# Fitting a helical minibinder to a DUF2971 protein

How do you cover a surface where greasy side chains sit beside charged groups and exposed backbone? Burying the former is favourable, but the latter need partners if they are to give up water. That is the problem posed by this site on a bacterial DUF2971 domain-containing protein.

Target: MPKTTAEMARDLARLSSDCSFLLTHLVRQNDGRSGREARQILESILDLAARSANPKLMASQTSWYGTAASKIYNPATGTFNGTQNNLAVCFTESTLAGLKAHRDVFSANYGVAFDRDYLFGEGANPCLNIQESLLKEKILCPGERYPRRIFNFIPAQLHPFVNIIHESFDATHEREWRIARDLRFNYKNLMFVFCPSEQFPRFSRIQSHGRPVLFDLAWLDRI

The binder has 93 residues and meets the target mainly through its first two helices.

Starting design: GRRRRRFRRFFSSRAIREFRALLKLVKRLVKISPENREEIIQLLFLLARVLIRELERARRKGNDEEVRVLSELLKQALPIVADILEKRDKKDD

Backbone model:
Amino acid sequence: MPKTTAEMARDLARLSSDCSFLLTHLVRQNDGRSGREARQILESILDLAARSANPKLMASQTSWYGTAASKIYNPATGTFNGTQNNLAVCFTESTLAGLKAHRDVFSANYGVAFDRDYLFGEGANPCLNIQESLLKEKILCPGERYPRRIFNFIPAQLHPFVNIIHESFDATHEREWRIARDLRFNYKNLMFVFCPSEQFPRFSRIQSHGRPVLFDLAWLDRI
Amino acid sequence: GRRRRRFRRFFSSRAIREFRALLKLVKRLVKISPENREEIIQLLFLLARVLIRELERARRKGNDEEVRVLSELLKQALPIVADILEKRDKKDD
Repeated sequence: MPKTTAEMARDLARLSSDCSFLLTHLVRQNDGRSGREARQILESILDLAARSANPKLMASQTSWYGTAASKIYNPATGTFNGTQNNLAVCFTESTLAGLKAHRDVFSANYGVAFDRDYLFGEGANPCLNIQESLLKEKILCPGERYPRRIFNFIPAQLHPFVNIIHESFDATHEREWRIARDLRFNYKNLMFVFCPSEQFPRFSRIQSHGRPVLFDLAWLDRI
Repeated sequence: GRRRRRFRRFFSSRAIREFRALLKLVKRLVKISPENREEIIQLLFLLARVLIRELERARRKGNDEEVRVLSELLKQALPIVADILEKRDKKDD
């Protein structure tokens, strides 16, 4: 016998899960980028001008460690002769309310969304959210004269996934995921392309069998 | 022990809330944005596809309550599709 809608709502409110089916990548406009410039970035990601498209999200620097990220532990040698590796493509796993908030922070009109399972299969992983002060703590290894910061013990292979939580900022509410390389994909791998609805004709040519869905981020105002 | 099955925690409440919220969004968009009817229909079909996948996942986990809730959400999507298609046919006449 099925539960009533009210009973289902109470059951759902008591259950806890950070489960979402979407990982999103929005084109930021909060830095003064025009709508036209943001559209052109999305067109480039989708390789929309090419006859035989090769869509790609390019990795970029994700860490602000700066030039202090030398003498990194190298598991292959067992010594601290490595250097940092901080290039990644970033995605946000959010609720619809979280996507609306993310849209507002970036002033975004353009972007893409992928199925989470697809990106996980491509090597996407949630960020390691680590407080800055913990990474700066020092450990003295046996036989060494000077202590090393915790960050230096993290192998470079994990650096793209490290998200530093600053004292005055906490980004853990955004549930960030990363891929430690450029991501090449096909249009069929997308769930959504985000653009204003007046731009739908421009992007509709990439659709096949109703996918990706064109979604206007302004629609989130109706939640 | 590491027992993942608890009688009181049959559902992934966040995922189900998000599916319900998306369904509510679709219902509102049908009313206020008829010019985007085709993309709204595609959004519904995408939602149905995702719900079917999550239903399959729930069956593999043996989570009977999650199966029931996801099935109910999928059933709620069908009348919305039918309503949109009916309105599209009337306007095209």

Every structure here, like every gain, loss or tie, is a computational estimate and not a measurement. All replacements are in the binder, and each mutant is built on and compared with the running best, initially the starting design.

## The helices facing target L96 and F21

Q: Binder A21, in helix 1, only grazes target L96. Would you classify A21Y as affinity-enhancing, affinity-reducing or neutral?

A: Predicted to be affinity-reducing. The mutant cannot be placed reliably on the target, so its contacts are unknown. Tyrosine may be too bulky here.

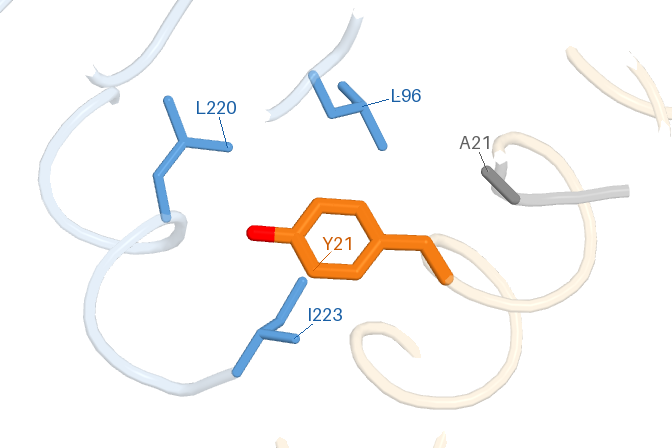
A21Y beside target L96, L220 and I223, with the old side chain gray, the new one orange and target residues blue. The close-ups each come from a single predicted structure, whose polar contacts are dashed; only those that persist from model to model count as bonds in the text.

Q: In helix 2, binder R49 brushes target H209, and R53 forms a salt bridge with target D115. Is R49F+R53I expected to enhance or reduce affinity?

A: Expected to reduce it greatly, and no dependable pose emerges. Isoleucine cannot pair with aspartate, a plausible cause, although either replacement could be responsible.

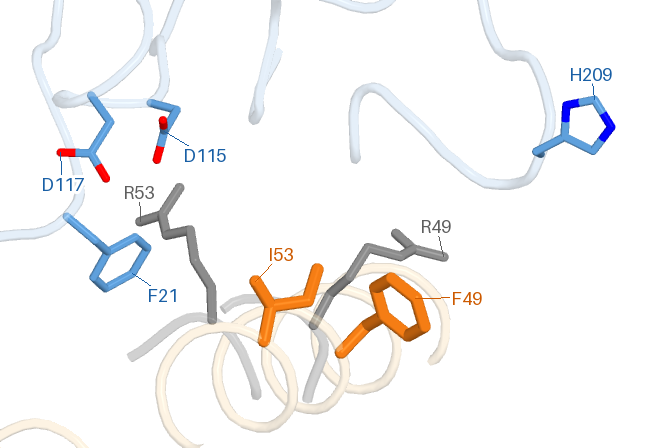
R49F+R53I laid onto the earlier pose, with target F21, D115, D117 and H209.

Q: Binder V50, also in helix 2, rests against target F21. Any binding benefit from V50I?

A: No predicted benefit, no harm. Isoleucine keeps F21 and reaches target M191 too, apparently without gaining enough to matter. The starting design remains the running best.

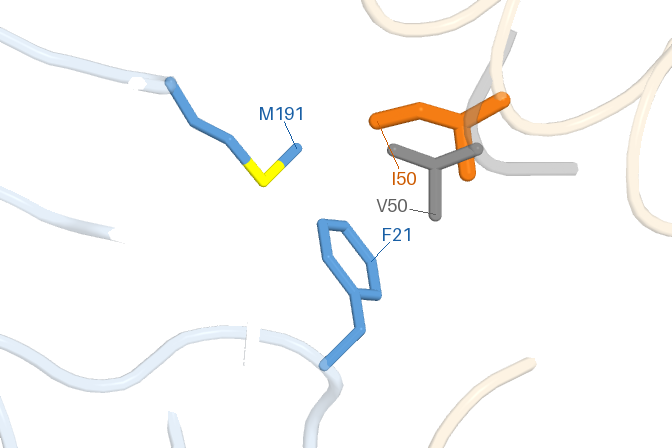
V50I with target F21 and M191.

Q: Binder E18, in helix 1, touches target T95 and hydrogen-bonds to the backbone of target L96. Would you expect E18D to destabilise the complex?

A: No, the complex is predicted to be stabilised, and this mutant becomes the running best. Aspartate keeps both interactions and also nestles against L96. The binder shifts, and its L43 loses target V213. The shorter side chain may allow a snugger fit in this particular design.

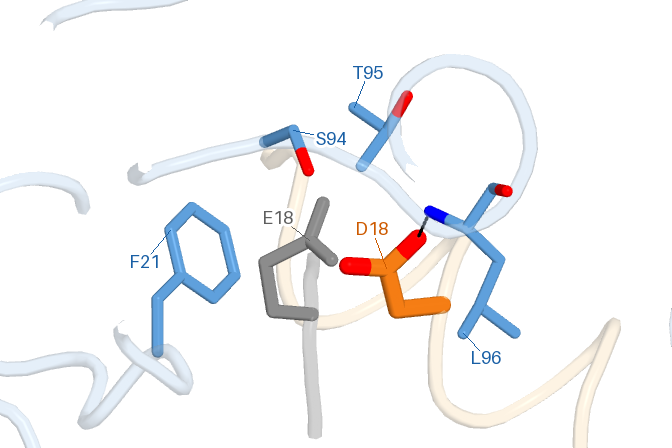
E18D with target F21, S94, T95 and L96.

Q: Binder L22, in helix 1, contacts target L96, while binder V50 now only skims target M191. Should L22W+V50I be considered a downgrade from the running best?

A: No, a large predicted upgrade, and both replacements are carried forward. Tryptophan spreads across target F21, L22, L96, F192 and F215, while I50 meets target F21 and M191. As the pose adjusts, binder L25 trades target W219 and I223 for L96, and binder D18 stops packing against L96.

The broad indole ring probably fills a hydrophobic hollow that leucine only borders. The earlier tie for V50I also points to tryptophan, but that was in a different pose, so isoleucine may contribute.

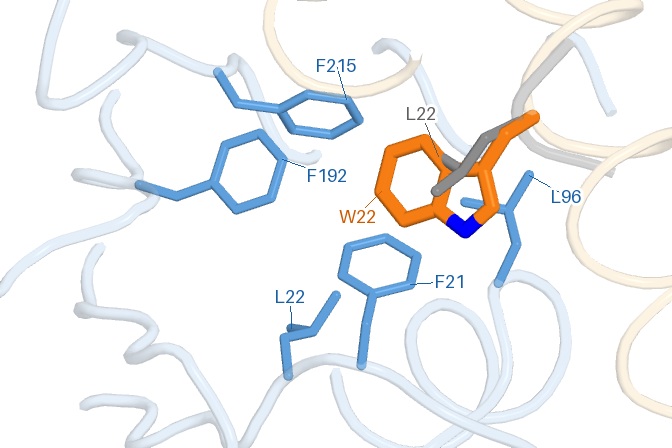
L22W among target F21, L22, L96, F192 and F215.

## The N-terminal loop and the polar contacts

Q: In the binder's N-terminal loop, R4 lies near the similarly charged target K3, and F7 has no lasting contact. How would you classify R4F+F7W: enhancing, reducing or neutral?

A: Neutral for predicted affinity. Neither new ring settles on the target, though the pose shifts and binder R53 gains a salt bridge to target D117. The repulsion removed is probably minor, and neither replacement is kept.

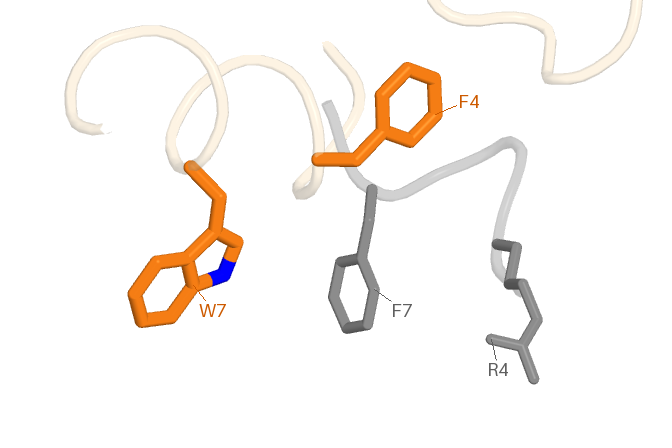
R4F+F7W, with the old binder laid onto the new pose and no target residue near enough to draw.

Q: Binder D18 still touches target T95 and bonds to the L96 backbone. Is the reversal D18E expected to enhance or reduce affinity?

A: Expected to do neither. Glutamate keeps those interactions and adds packing against L96, while binder L25 regains target I223. Aspartate stays, but its earlier advantage seems to depend on the surrounding interface.

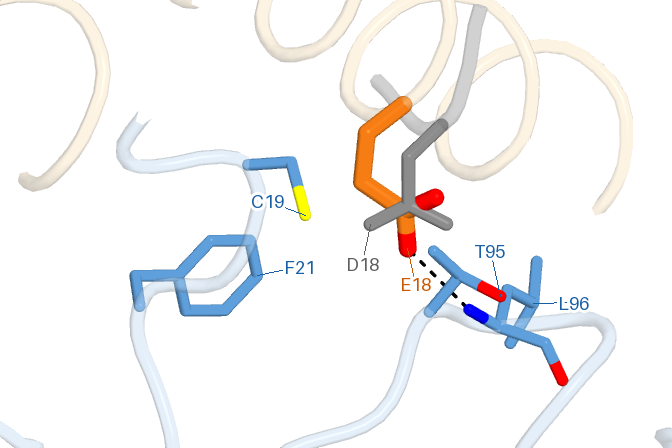
D18E with target C19, F21, T95 and L96.

Q: In helix 1, binder F19 lies against target F21, and R28 both touches target R222 and hydrogen-bonds to its backbone. Any binding benefit from F19H+R28L?

A: None. It is a serious predicted liability. Histidine makes no stable contact, and leucine touches R222 without the hydrogen bond. In the shifted pose, binder W22 loses target F215, and binder L25 and I32 lose R222. New contacts with target I223, F215 and W219 apparently fail to compensate. Lost hydrophobic packing and the lost bond could each contribute.

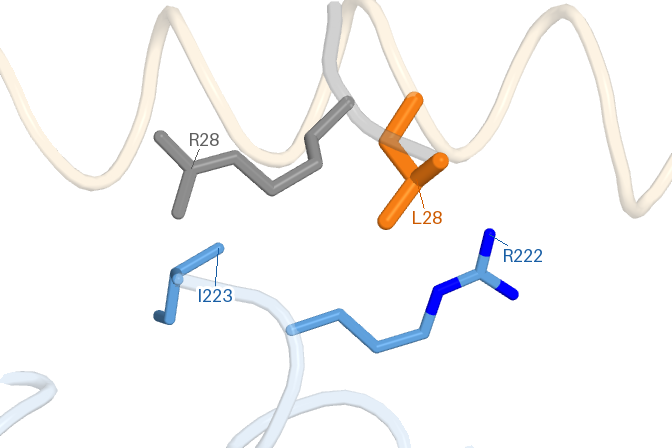
The R28L replacement with target R222 and I223.

Q: Binder E39, in helix 2, contacts target F200 and L214 and hydrogen-bonds to target Q207 and the L214 backbone. Would you expect E39Q to destabilise the complex?

A: No, predicted stability stays about the same. Glutamine preserves all these interactions despite a shift in pose, suggesting that shape and hydrogen bonding matter more here than charge. E39 is retained.

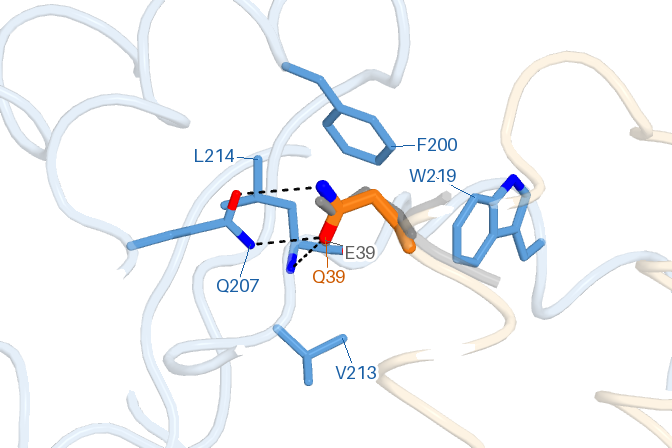
E39Q with target F200, Q207, V213, L214 and W219.

## The surface around target F21 and M191

Q: In helix 1, binder R14 touches target T95, and F19 touches target F21. Is R14S+F19I a downgrade from the running best?

A: No, it is modelled as essentially a lateral move and is not adopted. The binder shifts, serine meets target C19, and isoleucine maintains the F21 contact. Position 19 may need hydrophobic bulk more than an aromatic ring.

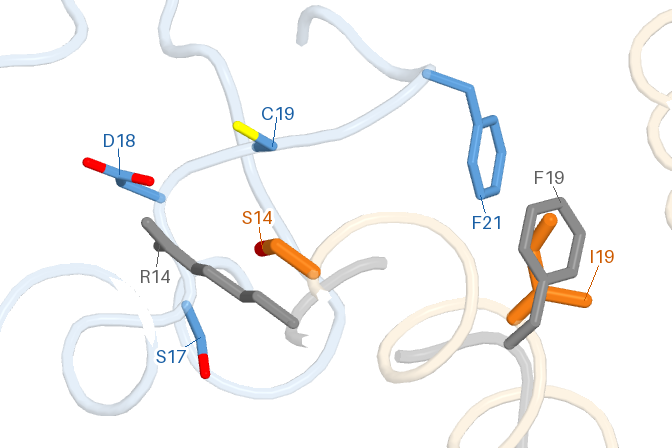
R14S+F19I near target S17, D18, C19 and F21, with the old binder laid onto the new pose.

Q: Binder L46, in helix 2, sits against target M191, F192 and V213. Would you classify L46Y as enhancing, reducing or neutral?

A: Predicted to be affinity-reducing. Tyrosine reaches the same residues, but binder I50, a helical turn away, loses M191. The larger ring may crowd its neighbour or bring a hydroxyl into greasy surroundings.

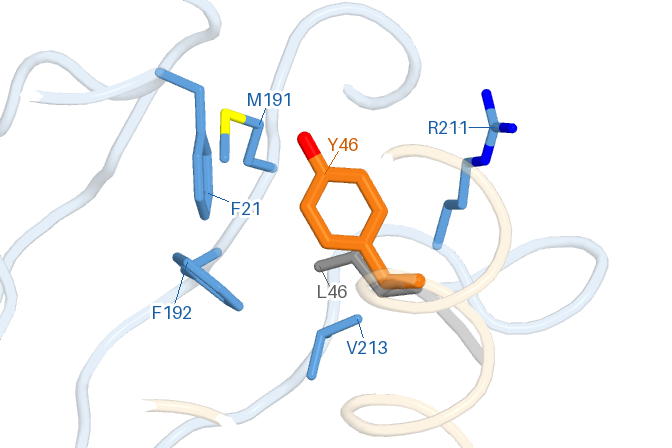
L46Y with target F21, M191, F192, R211 and V213.

Q: Binder I50 covers target F21 and M191. Is I50D expected to enhance or reduce affinity?

A: Expected to reduce it sharply, leaving no trustworthy pose. Valine and isoleucine both suit this nonpolar patch, whereas aspartate would probably have to shed water with no charged partner in return.

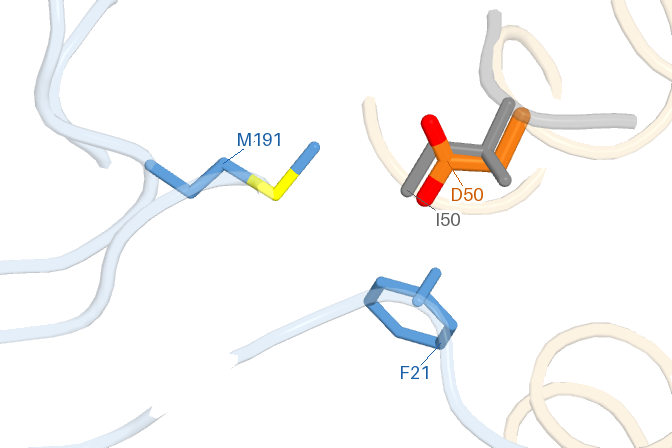
I50D laid onto the earlier pose, with target F21 and M191.

## The target's C-terminal end and the binder's flanks

Q: At opposite ends of helix 1, binder R14 contacts target T95 and I32 contacts target R222. Any binding benefit from R14H+I32D?

A: No predicted benefit, no harm, so the running best stands. Histidine only brushes target D18, while aspartate keeps the R222 contact and adds a salt bridge. Gain and loss may cancel, or both may be small.

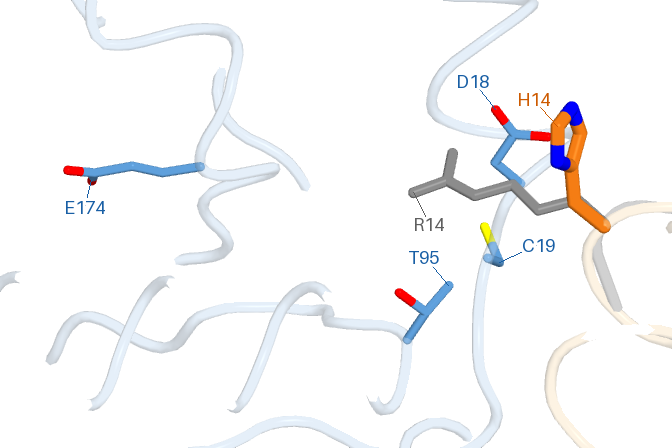
The R14H replacement with target D18, C19, T95 and E174.

Q: Binder L25, in helix 1, fits against target L96, F215 and R222, while binder R49 now has no persistent partner. Would you expect L25M+R49Y to destabilise the complex?

A: Yes, the complex is predicted to be strongly destabilised, and its arrangement is uncertain. Flexible methionine may fit less well than branched leucine. However, both mutants that put a ring at position 49 fare badly, so tyrosine is also a suspect.

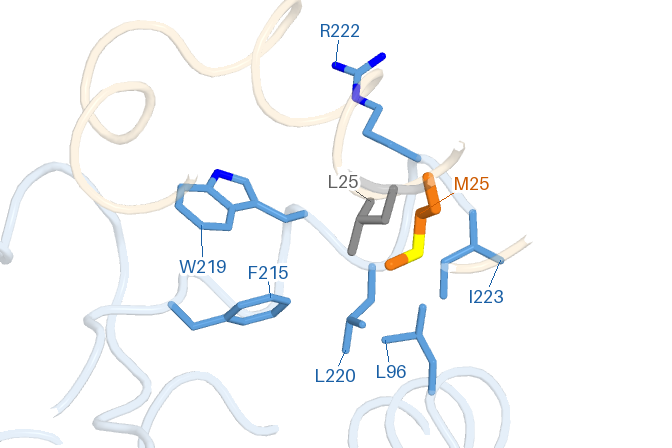
L25M laid onto the earlier pose, with target L96, F215, W219, L220, R222 and I223.

Q: Binder F11, in the N-terminal loop, has no firm contact in the running best. Should F11R be considered a downgrade?

A: No, a predicted lateral move, and it is not kept. The pose shifts, but arginine finds no partner either, which probably explains the tie.

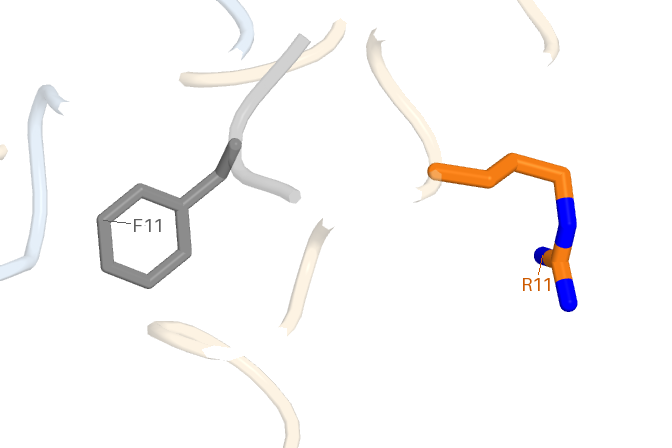
F11R, with the old binder laid onto the new pose and no target residue within drawing range.

Q: Binder R9, in the same loop, makes no consistent contact, while L29 in helix 1 leans on target W219. Would you classify R9H+L29V as enhancing, reducing or neutral?

A: Strongly affinity-reducing in the prediction, with no reliable pose to inspect. Valine is shorter and less suited to helices than leucine, so it may lose W219, though an effect of R9H cannot be excluded.

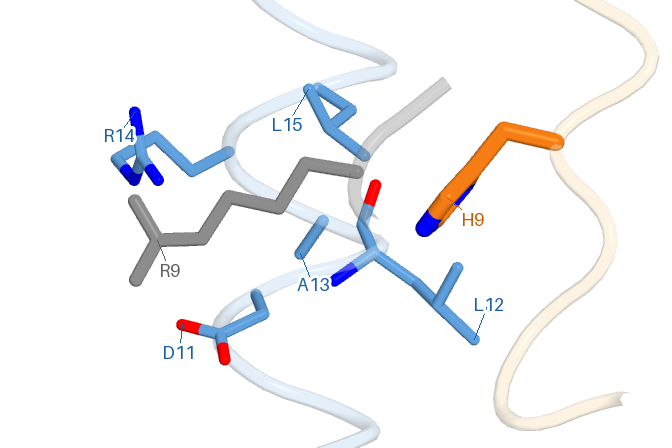
R9H laid onto the earlier pose, with target D11, L12, A13, R14 and L15.

Q: Binder R2, near the start of the chain, has no steady hold on the target. Is R2E expected to enhance or reduce affinity?

A: Expected to do neither, and R2 stays. Glutamate is equally unengaged, so the target probably feels little of the charge reversal.

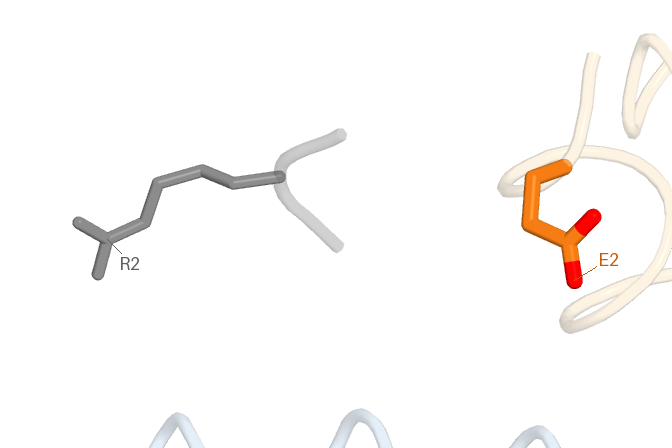
R2E, with the old binder laid onto the new pose and no target residue close enough to show.

Q: Binder R53 forms a salt bridge with target D115, while E66 in helix 3 has no regular target contact. Any binding benefit from R53L+E66K?

A: None. It is a major predicted liability, and the mutant cannot be positioned with confidence. Both mutants that make position 53 hydrophobic do poorly, suggesting that the salt bridge matters, although each carries a second replacement.

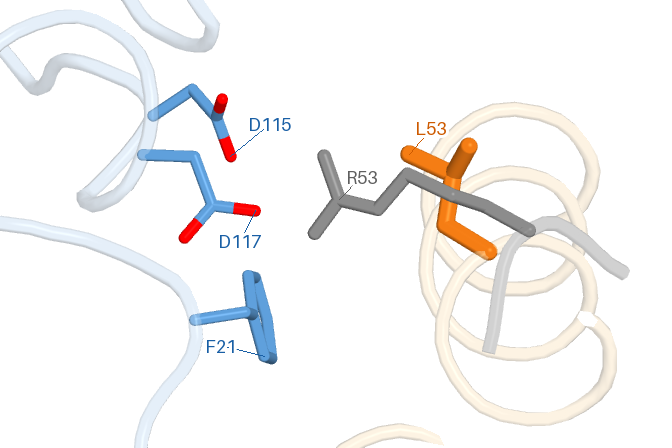
R53L laid onto the earlier pose, with target F21, D115 and D117.

## The whole interface

The best design overall is E18D+L22W+V50I. It is predicted to bind far better than the starting design, and its interface is modelled with confidence.

Final design: GRRRRRFRRFFSSRAIRDFRAWLKLVKRLVKISPENREEIIQLLFLLARILIRELERARRKGNDEEVRVLSELLKQALPIVADILEKRDKKDD

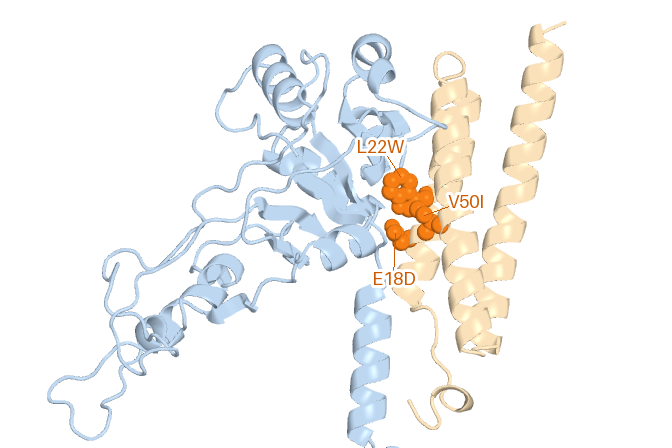
The final complex, with the target pale blue, the binder pale orange and side chains that differ from the start as orange spheres.

For this target, the predictions favor a closely fitted hydrophobic centre. That means tryptophan at binder position 22, facing the patch around target F21, L96 and F215, with leucine at 46 and a branched nonpolar residue at 50 near target M191. Leucines at 25, 29 and 43 extend the surface, and position 19 accepts phenylalanine or isoleucine.

Around that centre, they favor hydrogen-bonding partners for the target's backbone: aspartate or glutamate at 18, glutamate or glutamine at 39, and probably arginine at 28. Arginine at 53 complements target D115. The evidence for positions 19, 22, 25, 28, 29 and 53 comes from paired replacements, and L43 is untested.

The predictions argue against tyrosine at 21 or 46, aspartate at 50 and, more tentatively, rings at 49 or loss of the charge at 53. The replacements tried at 2, 4, 7, 11, 14 and 32 make little predicted difference.